# Designing a nanobody against a DUF1878 protein

The target is a DUF1878 domain-containing protein from Bacillaceae, or possibly one domain of it. Its binding site is mostly helical, with several glutamates and lysines around a hydrophobic patch that extends into a loop.

Target sequence: MEDIIKRLEMLEYHQQLLIQMVDKNRHEFDWLIIKNRLTKEETAEFFELCEELNKKYQEQKADGFVFHVPLFQEFEKRLHSKLDCKEVIAACIKQGLYKELMIQLYKNLSN

Starting nanobody: QVQLQESGGGLVQAGGSLRLSCAASGTTDIIPIMGWYRQAPGKQREWVAGIAYNDYTKYADFVKGRFTISRDNAKNTVFLQMNSLKPEDTAVYYCNRLLRASGEADGPWGKGTQVTVSS

A model of the two together, with the target as the first chain:
């Protein structure tokens, strides 16, 4: 038990050092995953939400009518509670994840 | 406009191995969730495995550790390493874009790649 705790403390120390060495620009989404302690499964669930919404967005775009507010409201409602909606939209745009969808969602953050 | 091309199929004896590849073209975007399906003659297409951008993976129960899905995000390519092959694995294998790592294909189907396992 103590050996496992010492190993975890060492790994956390090494992680802190590695974070200081990383240029966080272009890794904004990955940084949110680390900062908010999302698991691999929780992160995959975020991608699944985005896939579903991206499909809805692409279908609406093909029909010539994009309902931006309902798409944003569904994203906000279903987004994992560990993630802040504004932060994750901005991070995805900067890191090139679902960029087109996220730009549409970003429009709903502006008043 | 996304085109997916399967390759790597063939004839193999029971107990053997094959590695399938799925290359995406017609897009520069990363396809965040990809997976494999198979269809044996006279049967419905069934999900085999899925993989997300972050290498989160899911497998159908019949895989039982025999297959491994992996991806190369730089090449927009997904692989299926199939070990300990059985005659019942004989099928045409397809890759597709998924809505979830556990299935729900959302793209057009390609021609697939034939896998034939002889006893």

Residues are numbered sequentially along each chain, without an antibody numbering scheme. All structures and effects on binding are computed estimates, untested by experiment. Each design is compared with the baseline, the best design so far, initially the starting nanobody.

## I33T, L98F and D106Q

What follows from mutating CDR1's Ile33, which rests on target Phe47, Glu48 and Glu51, along with CDR3's Leu98, grazing target Glu51, and Asp106, salt-bridged to target Lys55?

The mutations are predicted to destabilize the complex severely. No reliable pose emerges, so the contacts cannot explain why.

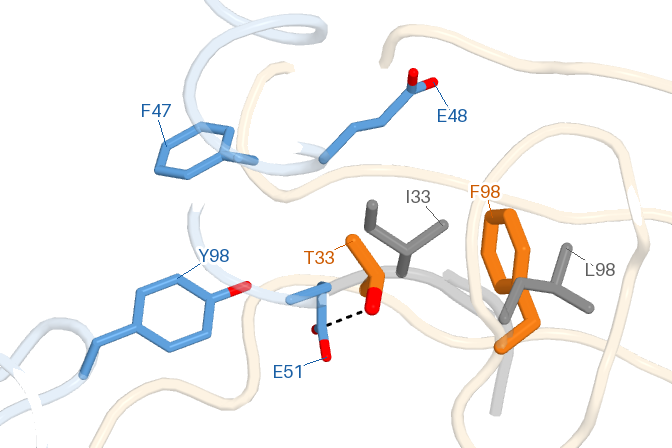
I33T and L98F near target Phe47, Glu48 and Glu51, with old side chains gray, new ones orange and target residues blue. Here and below, any dashes link polar atoms that lie close in one sampled model; the text goes by what most predictions agree on, which may be fewer bonds.

## I33T, Y53H and L99Y

What if I33T accompanies mutations of CDR2's Tyr53, against target Phe47 and Leu97, and CDR3's Leu99, against target Glu51 and Lys55?

This is a poorer predicted binder, with an uncertain pose. All three replacements are more polar, which may suit these packing positions badly.

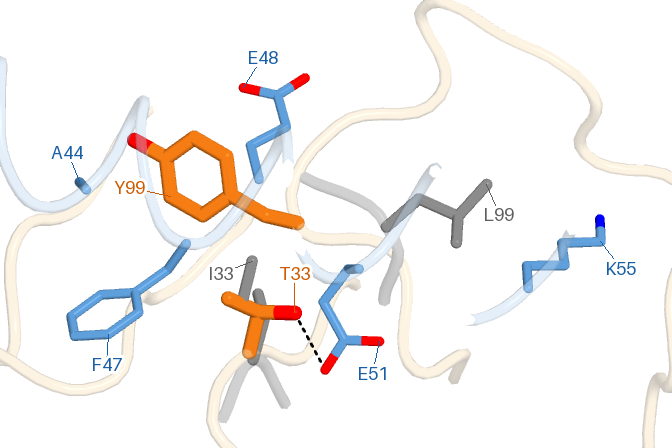
I33T and L99Y near target Phe47, Glu51 and Lys55.

## Y56D, R100K and D106Y

CDR2's Tyr56 lies on target Lys40, Glu41 and Ala44, while CDR3's Arg100 salt-bridges target Glu48 and Glu52. Can both change along with Asp106?

Predicted binding is greatly impaired, and the nanobody cannot be placed reliably. An aspartate near target Glu41 could be repelled, though that is only one possibility.

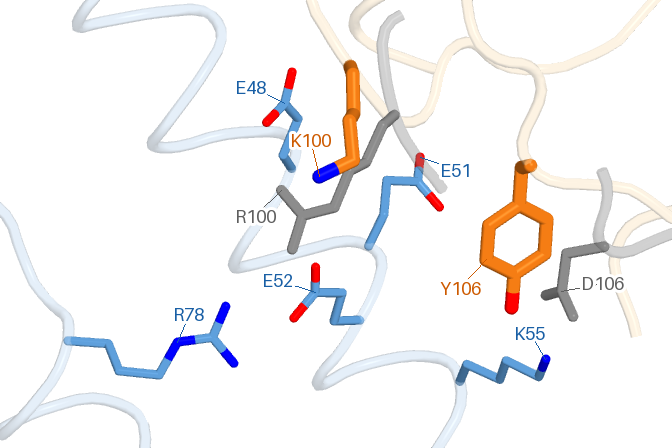
R100K and D106Y near target Glu48, Glu52 and Lys55.

## Y56V

How does valine alone fare in place of Tyr56, over target Lys40, Glu41 and Ala44?

It is predicted to be very harmful, leaving no dependable pose. A short, branched side chain probably cannot cover the surface that the ring spans.

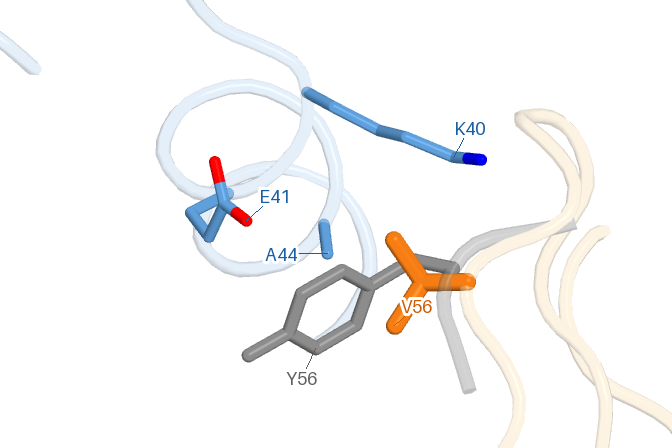
Y56V beside target Lys40, Glu41 and Ala44.

## D106N

What happens when Asp106, which packs and pairs with target Lys55, becomes neutral asparagine?

The mutation is predicted to improve binding and enters the baseline. Asn106 keeps the packing without the salt bridge. Shedding a negative charge near a glutamate-rich helix may be worth more than that pairing.

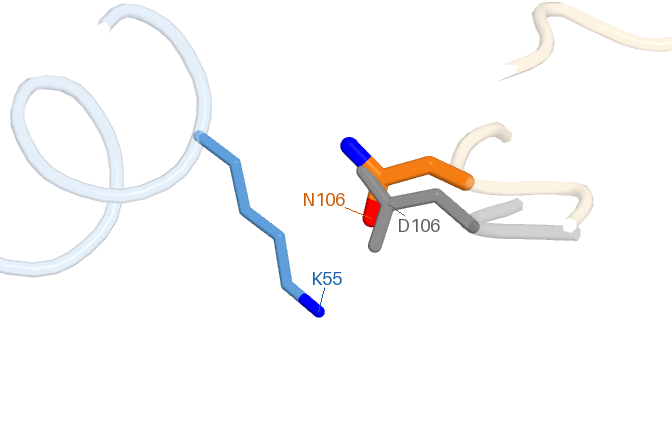
D106N beside target Lys55.

## I33L, D55G and L98Q

What comes of mutating Ile33, on target Phe47, Glu48 and Glu51, together with Asp55 and Leu98, which only brush target Lys40 and Glu51, respectively?

The result is a much poorer predicted binder. Leu33 misses target Glu51, and the nanobody's Tyr53 and Asn54 lose packing on target Leu97 and Phe47. New CDR3 contacts with target Glu51 and Glu52 apparently do not compensate.

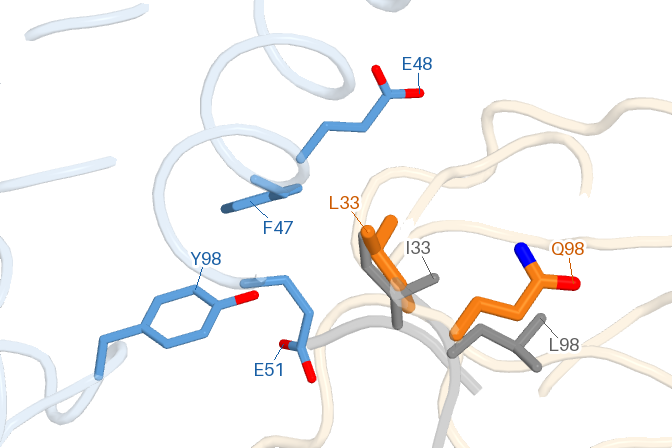
I33L and L98Q near target Phe47, Glu48 and Glu51.

## L98Q

What does glutamine do by itself at the nanobody's Leu98, which scarcely meets target Glu51?

It is predicted to destabilize the complex sharply. Gln98 is just as peripheral, but Ile33 loses packing on target Glu51 and Arg100 on target Glu48, while Asn106 gains a hydrogen bond to target Glu51. The effect may be indirect, through loop shape in this background.

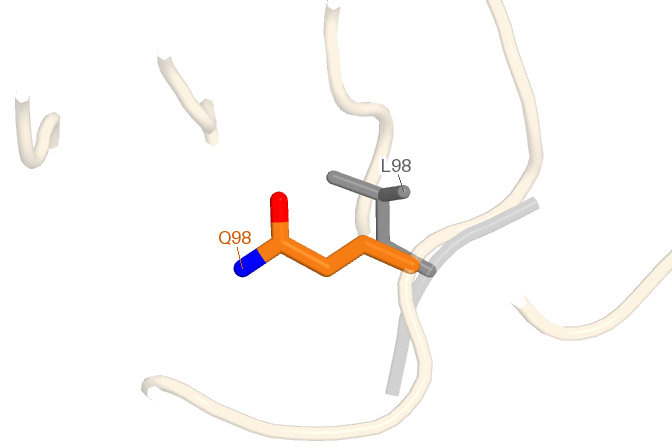
L98Q, with no target residue close enough to draw.

## D29S, L99A, R100M and N106G

CDR1's Asp29 skims target Gly96 and Lys99, while Leu99, Arg100 and Asn106 line the target helix from Glu48 to Lys55. What if all four change?

A large loss of binding is predicted, with no trustworthy pose. Trimming two CDR3 side chains and removing a positive charge plausibly weakens the grip on this acidic helix.

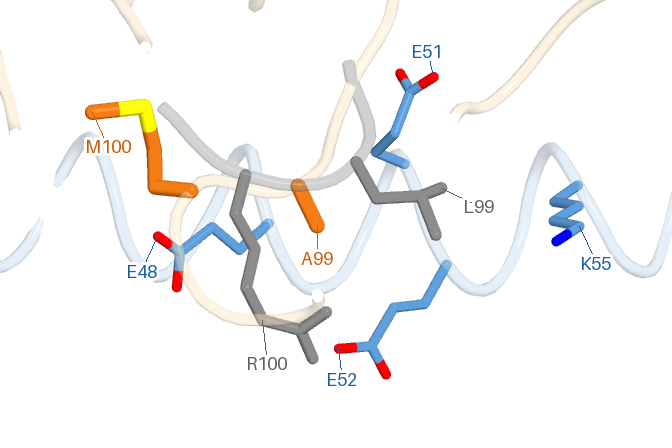
R100M and L99A near target Glu48, Glu51, Glu52 and Lys55.

## Y56F

Does Tyr56 need its hydroxyl to sit on target Lys40, Glu41 and Ala44?

Removing it is predicted to be harmless but no improvement, so the baseline keeps tyrosine. Phe56 covers the same three residues. Taken with the valine result, this suggests that the ring is what matters.

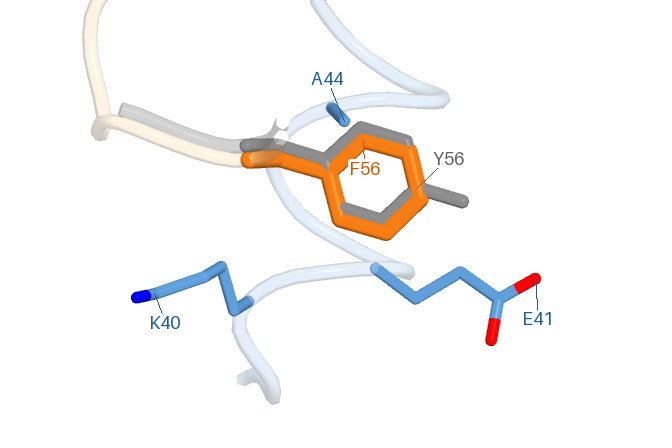
Y56F beside target Lys40, Glu41 and Ala44.

## P32G, A52F, Y53L and Y56Q

Nanobody Pro32 and Tyr53 pack against target Phe47, Ala52 lightly touches it, and Tyr56 covers target Ala44. How does replacing all four turn out?

The mutations are predicted to impair binding drastically, and the pose is unresolved. Losing two aromatic rings and a rigid proline could each contribute, as could crowding from Phe52.

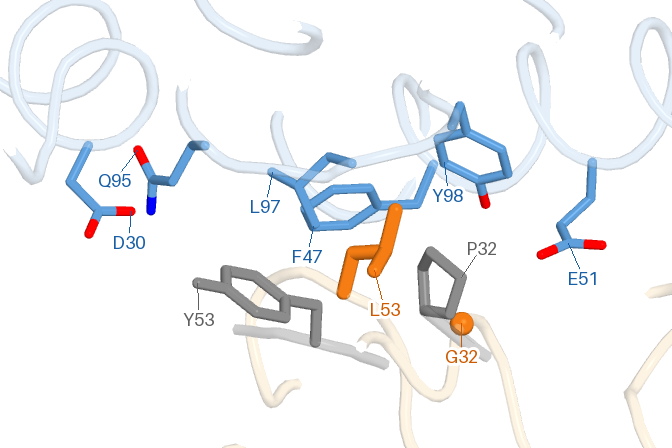
Y53L and P32G, laid onto the earlier design's pose, near target Phe47, Leu97 and Tyr98.

## T28S, I33L, N54P and A101V

Nanobody Thr28 has no steady contact, Ile33 rests on target Phe47, Glu48 and Glu51, Asn54 hydrogen-bonds to target Lys40's backbone, and Ala101's backbone bonds to target Glu48. What do these four mutations bring?

They give a better predicted binder, which becomes the baseline. Pro54 gives up the asparagine's contacts, Leu33 leaves target Glu51, and Val101 keeps the backbone bond. Nanobody Asp29 now packs on target Gly96, Ile30 forms a backbone hydrogen bond with that glycine, and Ala52 settles on target Ala44. The loops may be better seated, but no single mutation can be credited.

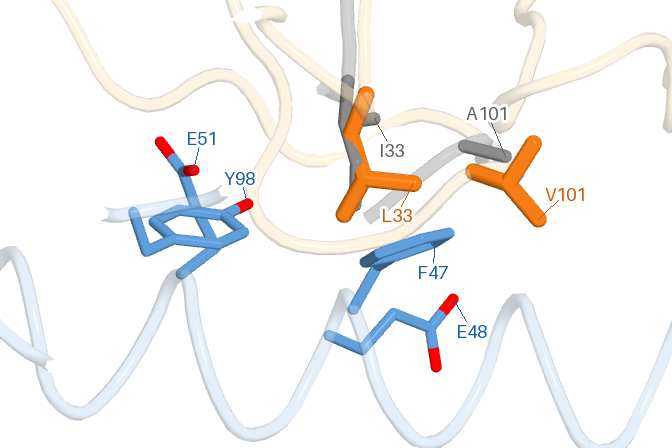
I33L and A101V near target Phe47, Glu48 and Glu51.

## Y53F, R97S and L99F

Nanobody Tyr53 now hydrogen-bonds to target Asp30 and Gln95, Arg97 salt-bridges target Glu51, and Leu99 packs along target Glu51, Glu52 and Lys55. Can they be exchanged?

The combination is predicted to be highly harmful. Phe53 still packs on target Phe47 but cannot make the hydrogen bonds, Ser97 loses the salt bridge, and Phe99 misses target Glu52. The lost polar interactions are a likely cause.

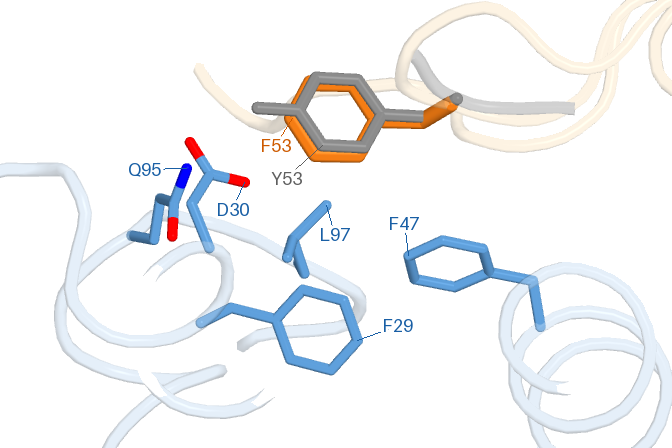
Y53F near target Asp30, Phe47, Gln95 and Leu97.

## D55S, L98Q and S102T

In this baseline, nanobody Asp55 salt-bridges target Lys40, Leu98 grazes target Glu51, and Ser102 has no lasting contact. What happens when all three change?

They are predicted to stabilize the complex and are carried forward. The salt bridge disappears and none gains a contact, though Arg100 no longer lies near the like-charged target Arg78. That relief, or having one less acid, may help. L98Q alone was predicted to be very harmful earlier, so its effect may depend on context or be outweighed here.

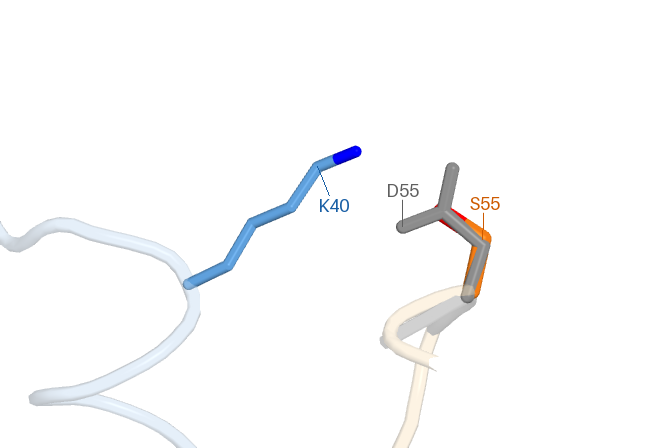
D55S beside target Lys40.

## D29E, Y53V, Y56G and R100N

What about mutating Asp29, now hydrogen-bonded to target Lys99's backbone, plus Tyr53 on target Phe47, Tyr56 on target Ala44, and Arg100, paired with target Glu52?

Predicted binding falls steeply, and no convincing pose remains. Removing both rings and a salt bridge probably costs too much.

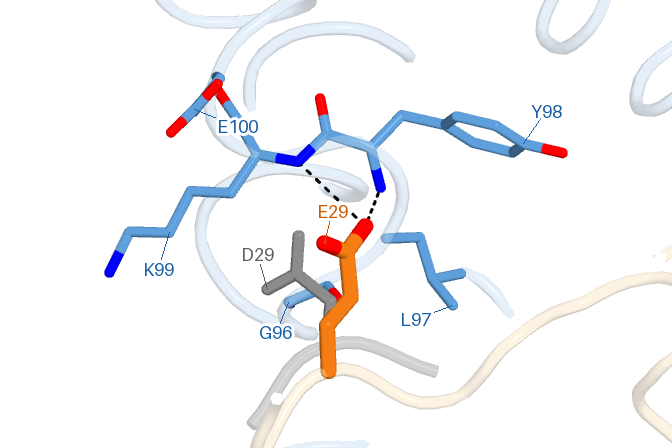
D29E near target Gly96, Tyr98 and Lys99.

## Y53L, Y56H, R97M and R100T

How does the nanobody fare without Tyr53 and Tyr56, on target Phe47 and Ala44, and Arg97 and Arg100, paired with target Glu51 and Glu52?

It is a far poorer predicted binder. Leu53 retains only target Phe47, His56 only target Lys40, and both salt bridges vanish. The loss probably reflects thinner packing and poorer charge matching together.

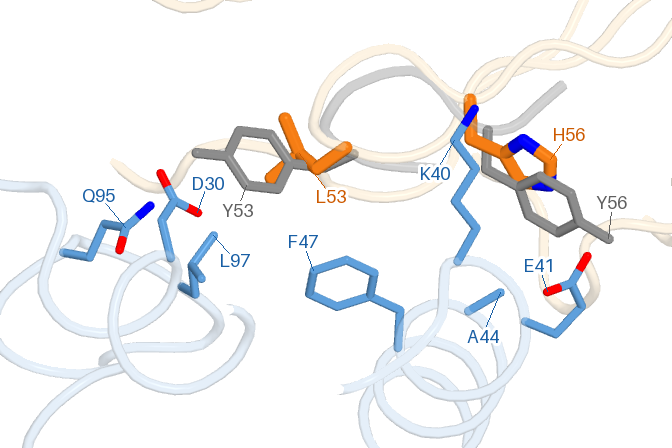
Y53L and Y56H near target Asp30, Lys40, Ala44 and Phe47.

## D29Y, Q98K, R100N and N106H

Nanobody Asp29 contacts target Gly96 and Lys99, Gln98 skims target Glu51, Arg100 pairs with target Glu52, and Asn106 hydrogen-bonds to target Glu51. What do the replacements do?

They are predicted to impair binding greatly. Tyr29 and His106 add packing and Lys98 stays peripheral, but Arg100's salt bridge and the backbone-directed hydrogen bonds of Asp29 and Ile30 are gone. The extra bulk apparently cannot replace them.

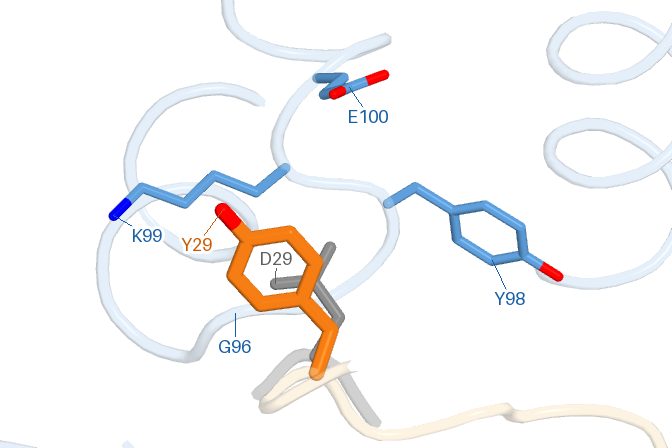
D29Y near target Gly96, Tyr98 and Lys99.

## S55G, L99A and R100F

What if the nanobody's Ser55, with no steady contact, changes alongside Leu99, on target Glu51 and Glu52, and Arg100, paired with target Glu52?

The mutations are predicted to destabilize the complex. Gly55 stays out of contact, Ala99 hardly reaches the helix, and Phe100 packs on target Glu48 without a salt bridge. The weakened CDR3 contacts are the likeliest explanation.

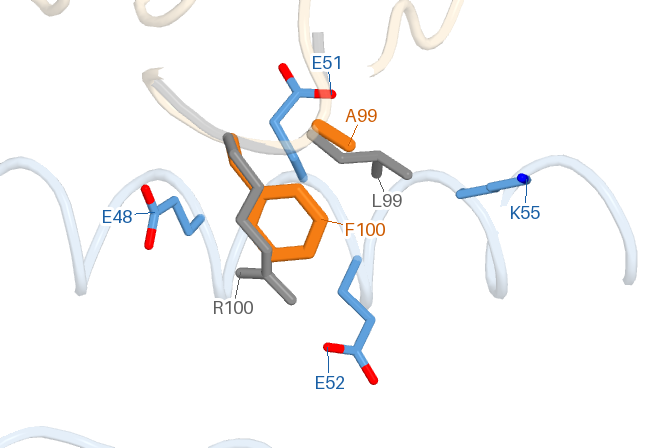
L99A and R100F near target Glu48, Glu51 and Glu52.

## What does this target want from a binder?

The best design carries T28S, I33L, N54P, D55S, L98Q, A101V, S102T and D106N. It is a far better predicted binder than the start, with a confidently modeled interface.

Final nanobody: QVQLQESGGGLVQAGGSLRLSCAASGTSDIIPLMGWYRQAPGKQREWVAGIAYPSYTKYADFVKGRFTISRDNAKNTVFLQMNSLKPEDTAVYYCNRQLRVTGEANGPWGKGTQVTVSS

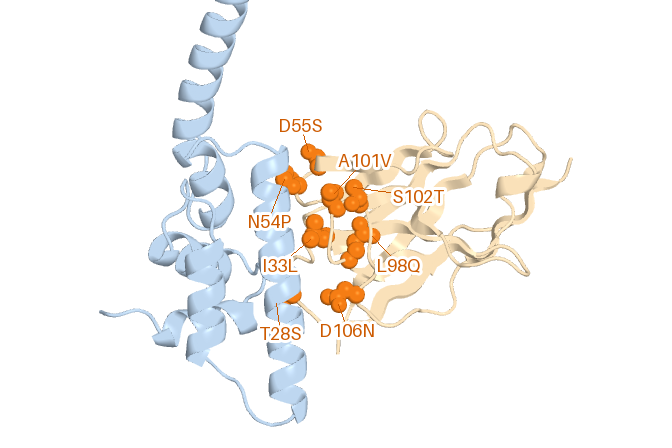
The final complex, with the target pale blue, the nanobody pale orange and side chains that differ from the start as orange spheres.

The predictions favor tyrosine or phenylalanine at nanobody position 56, over target Lys40, Glu41 and Ala44, and neutral asparagine over aspartate at 106. Single mutations support both preferences.

The rest is inferred from contacts and combined mutations. Around target Phe47, the predictions favor nonpolar Pro32 and Leu33, plus Tyr53, whose hydroxyl can reach target Asp30 and Gln95. Along the acidic helix, they favor Arg97 and Arg100 for salt bridges to target Glu51 and Glu52, with Leu99 for packing. Nanobody Asp29 and Ile30 hold the target's Gly96 loop through its backbone.

The predictions argue against shrinking the CDR2 rings, neutralizing the CDR3 arginines, or assuming that a peripheral residue such as nanobody position 98 is free to change. Salt bridges to the target's lysines appear dispensable.